Notebook: a nanobody against a putative pterin-4-alpha-carbinolamine dehydratase

The target is a putative pterin-4-alpha-carbinolamine dehydratase from Bacteria, and the binder is a nanobody. Enzymes of this family help recycle the pterin cofactor used by aromatic amino acid hydroxylases. The site poses a mixed chemical problem. Leu17, Leu87, Leu93 and Met94 offer greasy surface, the strand residues Gln31 to Ser33 offer backbone that wants hydrogen-bonding partners, and the charged Arg28, Glu37 and Asp90 sit close by. A binder has to cover the grease without mishandling the polar groups. Every structure and every verdict on binding here is computed; nothing has been measured.

Target sequence: MLLHEIAKFRLHQFITLMWAEVDSKLTRTFQFSNFVEAWGFMTKVALLAEKMNHHPEWSNVYNKVEIHLTTHDSGNTVTNKDRELALAIDRLLM

Starting nanobody: QVQLQESGGGLVQPGGSLRLSCAASGFTSPIYAYGWFRQAPGKEREFVAASMTGSGLTNYADSVKGRFTISTDNAKNTVYLQMNSLNSGDTAVYYCAATDLFHGSLRGESAYDYWGQGTQVTVSS

In silico complex, binder last:
Amino acid sequence: MLLHEIAKFRLHQFITLMWAEVDSKLTRTFQFSNFVEAWGFMTKVALLAEKMNHHPEWSNVYNKVEIHLTTHDSGNTVTNKDRELALAIDRLLM
Amino acid sequence: QVQLQESGGGLVQPGGSLRLSCAASGFTSPIYAYGWFRQAPGKEREFVAASMTGSGLTNYADSVKGRFTISTDNAKNTVYLQMNSLNSGDTAVYYCAATDLFHGSLRGESAYDYWGQGTQVTVSS
Repeated sequence: MLLHEIAKFRLHQFITLMWAEVDSKLTRTFQFSNFVEAWGFMTKVALLAEKMNHHPEWSNVYNKVEIHLTTHDSGNTVTNKDRELALAIDRLLM
Repeated sequence: QVQLQESGGGLVQPGGSLRLSCAASGFTSPIYAYGWFRQAPGKEREFVAASMTGSGLTNYADSVKGRFTISTDNAKNTVYLQMNSLNSGDTAVYYCAATDLFHGSLRGESAYDYWGQGTQVTVSS
């Protein structure tokens, strides 16, 4: 449906700039200049996640990384663990 | 055509304040971050401050922390640098920078694809 596709497009634009709660997951997408930059970011996120003992659901296609954060032990809802990891991830880009 | 235009530079006495503005135009994708850099005569250009537009996270060079504040008006695609307690070490050309892609640390010049022409700040003795 065209209206459904417009709504998905607007949501995608929003989550490129900031974390948003989508389907009970704190979600953001990141776009880099190339794969090497995206992969470098992902390796730093992986180390950060292991240090914080809280791990994302995520995907990568070329220069784009999509990250979803949720807490399985809380019934797959967004908790402060998710918000703390989201902040730490954003700080990696600073 | 992407353009960044700085304004607000000028001559100020030690201890004074200035507010720099930078208006961005011509972007077709969202701006992720702004940066301010400065270059004093005979020195390499150095990082001053950065801000992520979505989260509002900021980062400052140690030499300006507590005295300078970066802020944004995302509706106007404009970034500001409030500079307080200015001293002679702050005399430089100040450059606004922006990016719509991540290129590593926002403290580095290589993180930014677009640059303004610069505005002179002079702190007189």

Residues are numbered sequentially along each chain, not by an antibody scheme. At the start, the binder's CDR3 does most of the polar work: Phe102 and Leu106 pair backbone to backbone with the target, and the side chains of His103 and Ser105 add hydrogen bonds. CDR1 and CDR2 lie mostly against the greasy residues.

Round 1 makes L57F/L106F. Seemingly, the variant's predicted affinity for the target, compared with that of the best design so far, is much lower, so the starting design stays. Leu57 in CDR2 lies against the target's Leu87, Asp90, Arg91 and Met94, while Leu106 in CDR3 pairs with the backbone of Leu93 and Met94. With both changed, the model no longer settles on a placement. Two larger aromatic rings may be too bulky here, but the pair can't be separated.

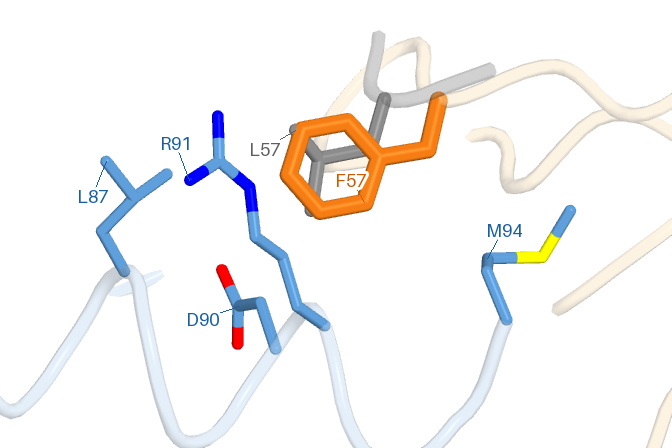
Close-up of L57F, old side chain in gray and new one in orange, with the target's Leu87, Asp90, Arg91 and Met94 in blue. In every panel, a dashed line is a polar contact in that particular model; a bond that most other predictions lack is treated as absent in the text.

Round 2, logged: H103L. Predicted affinity for the target: worsened. The starting design is kept. His103, in CDR3, hydrogen-bonds to the target's Ser33. Leu103 makes only faint contact with Gln31 and Phe32, and the neighboring Phe102 loses its backbone bonds to Gln31 and Ser33. A likely reason is that leucine's side chain cannot hydrogen-bond to a polar serine.

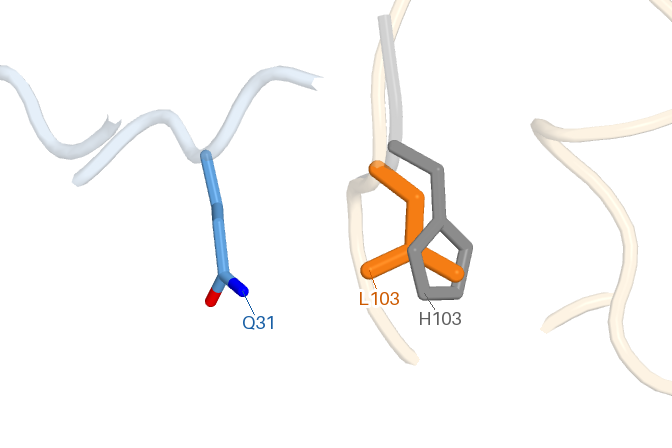
Close-up of H103L, the old binder laid onto the new pose, with the target's Gln31.

Summary line for round 3: A50F/M52I and predicted binding to the target. Direction: steeply downward, and the starting design remains the reference. Both residues are in CDR2. Ala50 only grazes the target's Met94, and Met52 rests against it. The double variant has no placement the model trusts, so its contacts explain little, and either mutation could be responsible.

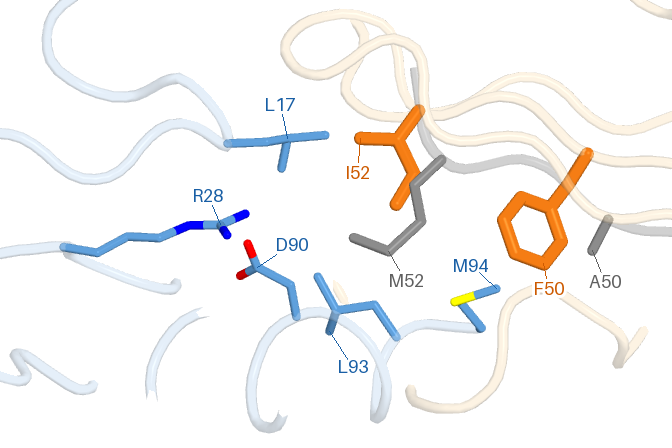
Close-up of M52I and A50F, with the target's Leu17, Arg28, Asp90, Leu93 and Met94.

Round 4 turns to L57Y alone. After L57Y, the binder is predicted to hold on to the target far more loosely than the best design so far does, and the start is retained. Tyr57 still lies against the target's Leu87, Asp90 and Met94, though Arg91 is lost. The larger change is in CDR3, where Leu106 gives up its backbone bonds to Leu93 and Met94. Perhaps the bulkier tyrosine shifts the binder enough to cost that pairing.

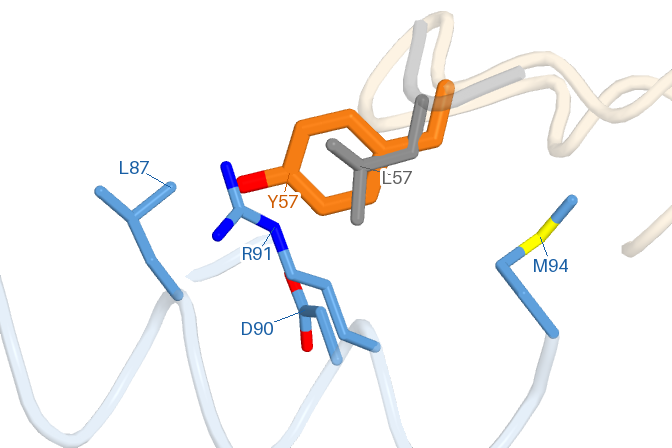
Close-up of L57Y, with the target's Leu87, Asp90, Arg91 and Met94.

Round 5 combines G54E/F102L. Seemingly, the variant's predicted affinity, compared with that of the best design so far, is much lower; the start stands. Gly54, in CDR2, goes from grazing Leu17 and Met18 to a Glu54 that rests on Met18. Leu102 keeps greasy contact with the target's Phe30, Phe32 and Leu93, but the backbone bonds to Gln31 and Ser33 disappear, as does one between Leu106 and Met94. A charged glutamate against methionine is probably a poor match, though the share of each mutation is unknown.

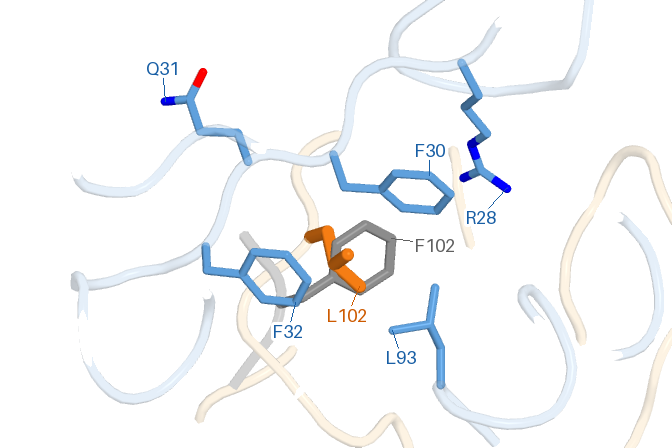
Close-up of F102L, with the target's Arg28, Phe30, Gln31, Phe32 and Leu93.

Round 6, logged: F102P/S105N. Predicted affinity for the target: much worsened. The start is kept. Phe102 pairs with the target strand through its backbone, and Ser105 uses its side chain to bond to the backbone of Met94. Neither role can be traced in the variant, whose placement is unresolved. Proline lacks the backbone N–H that other residues offer, which may well hurt at a pairing position; what Asn105 contributes can't be told.

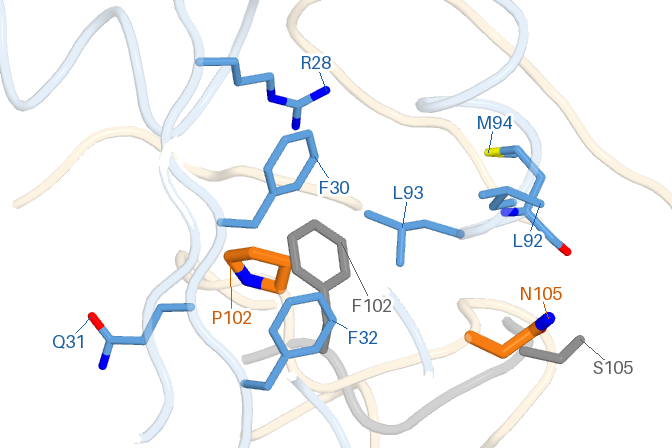
Close-up of F102P and S105N, with the target's Arg28, Phe30, Gln31, Phe32, Leu92, Leu93 and Met94.

Summary line for round 7: T58S and predicted binding to the target. Direction: none, or close to it, and the starting design stays in place. Thr58, in CDR2, makes only slight contact with the target's Met94, and Ser58 does the same. Removing one methyl group from a residue this peripheral probably changes little.

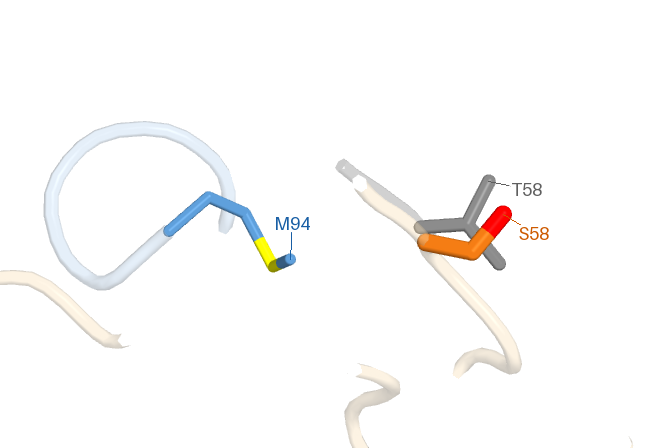
Close-up of T58S, with the target's Met94.

Round 8 pairs N59W/H103S. After N59W/H103S, the binder is predicted to hold on to the target far more loosely than the best design so far does, so the start carries on. Asn59, in CDR2, sits at the fringe of Met94, while His103 bonds to Ser33. The variant's placement is uncertain. Tryptophan is much larger than asparagine and may not fit, but the smaller Ser103 could equally be at fault.

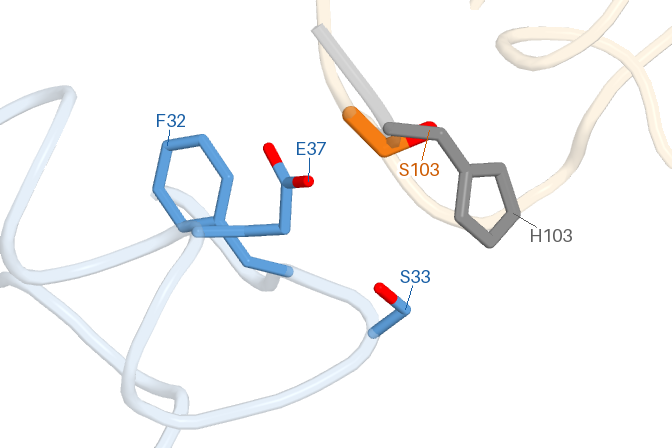
Close-up of H103S, the variant laid onto the earlier design's pose, with the target's Phe32, Ser33 and Glu37.

Round 9 makes A50L. Seemingly, the variant's predicted affinity, compared with that of the best design so far, is higher, and A50L becomes the new best design. Where Ala50 only grazed the target's Met94, Leu50 lies firmly against it, plausibly because a larger greasy side chain covers more of the methionine. There is some trading elsewhere: His103 swaps its bond to Ser33 for contact with Glu37, Gly104 gains a backbone hydrogen bond to Glu37, and Leu106 loses its pairing with Met94 but not with Leu93.

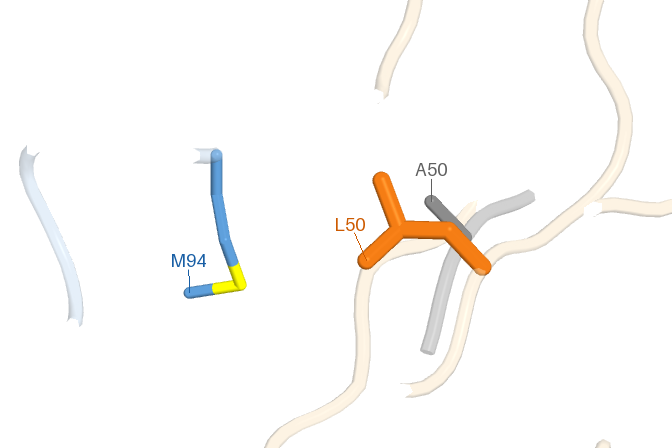
Close-up of A50L, with the target's Met94.

Round 10, logged on top of A50L: G54Y/S55Y. Predicted affinity for the target: much worsened. The A50L design is kept. Both CDR2 residues had grazed Leu17 and Met18. Tyr54 now covers both, and Tyr55 reaches Met18 and Trp19, with a side-chain hydrogen bond to the backbone of Trp19. Yet His103 and Gly104 lose their contacts with Glu37. Two bulky rings may push the binder off its CDR3 contacts, so added contact is no guarantee of a better prediction.

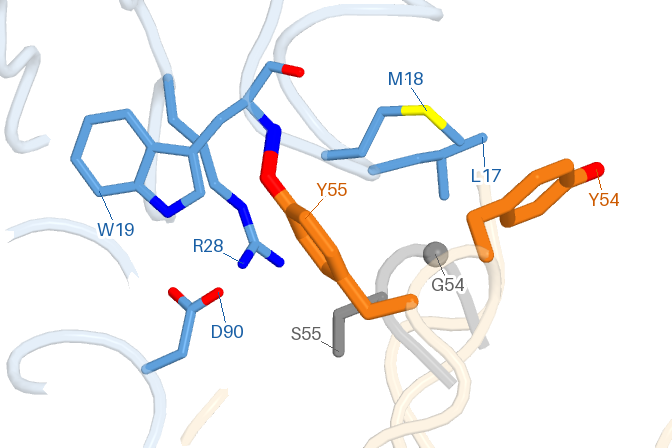
Close-up of S55Y and G54Y, with the target's Leu17, Met18, Trp19, Arg28 and Asp90.

Summary line for round 11: Y32N/L57I and predicted binding to the target. Direction: upward. This variant, which keeps Leu50, is the new best design. In CDR1, Tyr32 had lain against the target's Leu17; Asn32 touches it only lightly. In CDR2, Ile57 keeps Leu87 and Met94 and adds contact with Asp90. Leu101 also gains Phe32 and Ser33. Ile57 is as greasy as leucine and suits this patch, but the contacts don't show which mutation brings the gain.

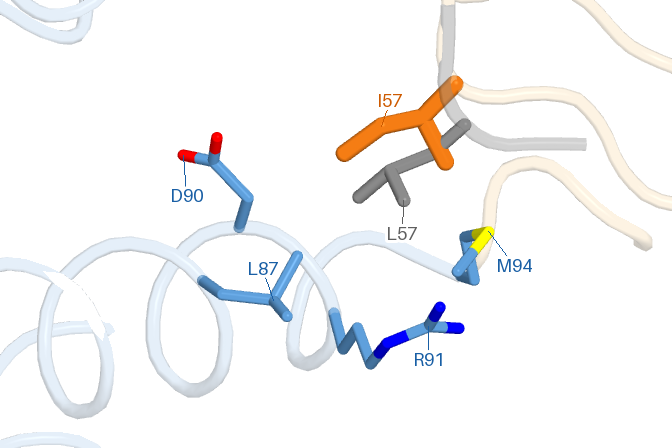
Close-up of L57I, with the target's Leu87, Asp90, Arg91 and Met94.

Round 12 brings L101V/G104K into CDR3. After L101V/G104K, the binder is predicted to hold on to the target far more loosely than the best design so far does, and the round 11 design stays. The shorter Val101 keeps Gln31 but loses Phe32 and Ser33. Lys104 lies against Glu37, an apparently sensible match of opposite charges, but the backbone bond from Gly104 is gone. The smaller valine probably covers less surface; how much each mutation costs is unclear.

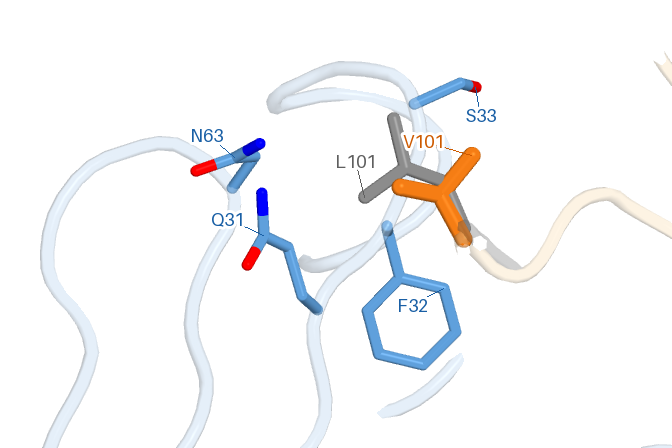
Close-up of L101V, with the target's Gln31, Phe32, Ser33 and Asn63.

Round 13 revisits position 50 with L50M. Seemingly, the variant's predicted affinity, compared with that of the best design so far, is lower, so Leu50 is retained. Leu50 lies against the target's Met94, whereas Met50 keeps no steady contact with the target. Both side chains are greasy and similar in size, so simple chemistry doesn't explain the difference.

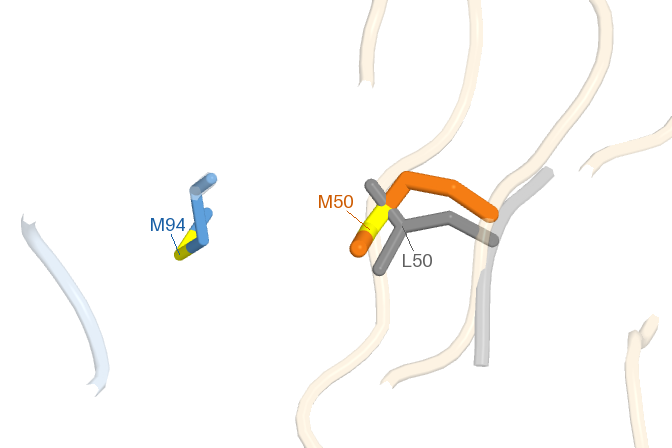
Close-up of L50M, with the target's Met94.

Round 14, logged: G54V/F102N. Predicted affinity for the target: much worsened. The round 11 design is kept. Gly54 barely meets Leu17 and Met18, while Phe102 both pairs with Gln31 and Ser33 and covers Phe32 and Leu93. The variant's placement is not trusted. Polar asparagine is likely a poor substitute for phenylalanine against greasy neighbors, though Val54 may share the blame.

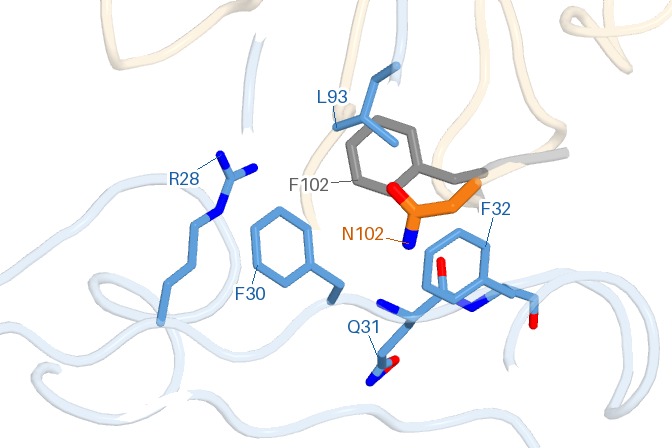
Close-up of F102N, the variant laid onto the earlier design's pose, with the target's Arg28, Phe30, Gln31, Phe32 and Leu93.

Summary line for round 15: I31F/M52Y and predicted binding to the target. Direction: steeply downward, leaving the best design so far unchanged. Ile31, in CDR1, only grazes Leu17, and Phe31 finds no lasting contact. Tyr52 touches the same Asp90, Leu93 and Met94 as Met52 did, but nearby Asn59 loses Met94. These modest changes don't account for so large a drop.

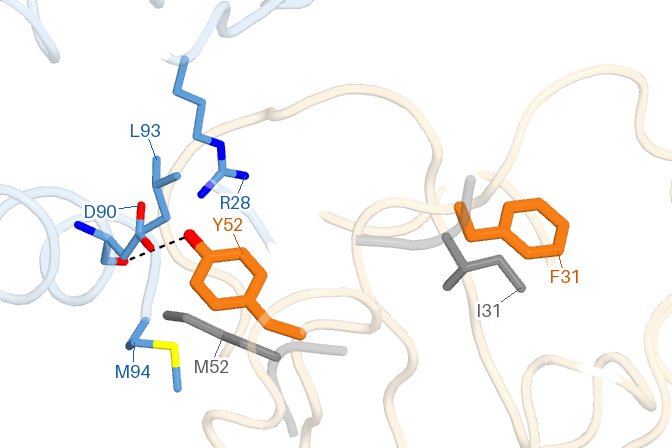
Close-up of M52Y and I31F, with the target's Arg28, Asp90, Leu93 and Met94.

Round 16 tests S55Y by itself. After S55Y, the binder is predicted to hold on to the target far more loosely than the best design so far does, and Ser55 remains. This small CDR2 residue skims Leu17, Met18 and Asp90. With Tyr55 the model finds no dependable placement, perhaps because the much larger side chain doesn't fit in so close a spot.

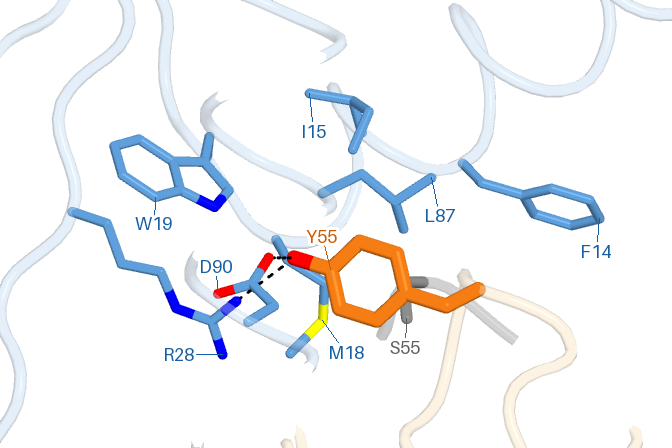
Close-up of S55Y, with the target's Phe14, Ile15, Met18, Trp19, Arg28, Leu87 and Asp90.

Round 17 makes G104E. Seemingly, the variant's predicted affinity, compared with that of the best design so far, is much lower; Gly104 stays. Its backbone hydrogen-bonds to the target's Glu37, and with Glu104 the placement becomes unreliable. Two negative charges brought close together would likely repel.

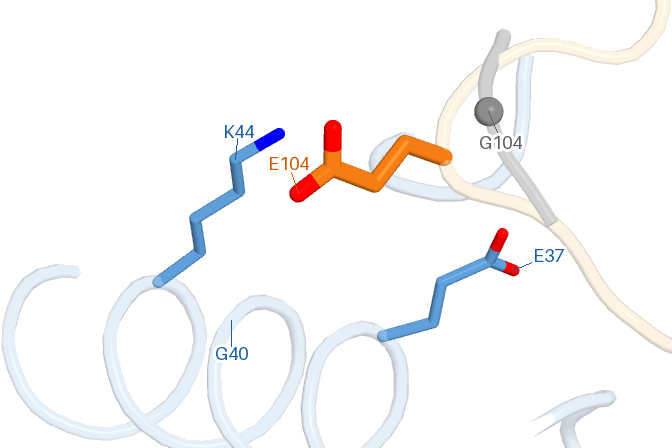
Close-up of G104E, with the target's Glu37, Gly40 and Lys44.

Round 18, logged: F102I. Predicted affinity for the target: much worsened. The best design so far keeps Phe102, with its backbone pairing to Gln31 and Ser33 and its ring against Phe32 and Leu93. Ile102 is greasy too, yet the model can't place the variant with confidence. The loss of the aromatic ring is a plausible reason.

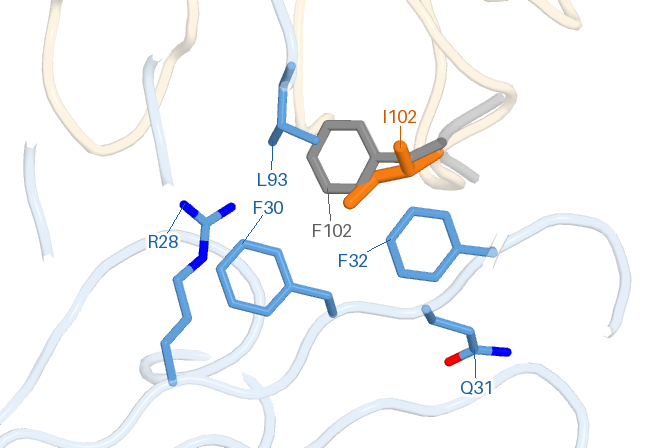
Close-up of F102I, with the target's Arg28, Phe30, Gln31, Phe32 and Leu93.

The overall best is therefore the round 11 design, which carries A50L, Y32N and L57I. It is predicted to bind far better than the start, though confidence in its modelled interface is only moderate.

Final nanobody: QVQLQESGGGLVQPGGSLRLSCAASGFTSPINAYGWFRQAPGKEREFVALSMTGSGITNYADSVKGRFTISTDNAKNTVYLQMNSLNSGDTAVYYCAATDLFHGSLRGESAYDYWGQGTQVTVSS

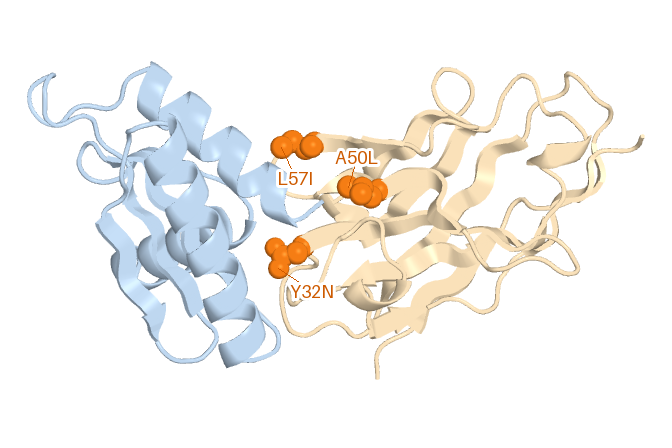
The whole final complex, target in pale blue and binder in pale orange, with the side chains that differ from the start as orange spheres.

What this target wants, as far as the predictions go, is a CDR3 that pairs with its backbone and a CDR2 that covers its greasy patch with side chains of the right size. Binder position 102 favors phenylalanine: isoleucine alone fails badly, and leucine, proline and asparagine fail in company with other mutations. Position 104 favors glycine, whose backbone meets Glu37; glutamate alone is strongly disfavored, and lysine fares no better alongside L101V. Histidine at 103 is preferred to leucine, and leucine at 101 and serine at 105 look worth keeping, though their replacements were tried only in pairs.

In CDR2, position 50 favors leucine against Met94, over both the smaller alanine and the similarly sized methionine. Position 57 favors a greasy, non-aromatic side chain: leucine serves, isoleucine sits in the best design, and tyrosine is costly. Serine at 55 should stay small, and glycine at 54 is probably best left alone, since every replacement there came with a partner and failed. Met52 also looks safest unchanged, with the same doubt. Position 58 tolerates serine or threonine. Above all, the predictions advise against bulky aromatics in CDR2 and against negative charge facing Glu37, and they suggest that a new contact is worth little if it costs the CDR3 pairing.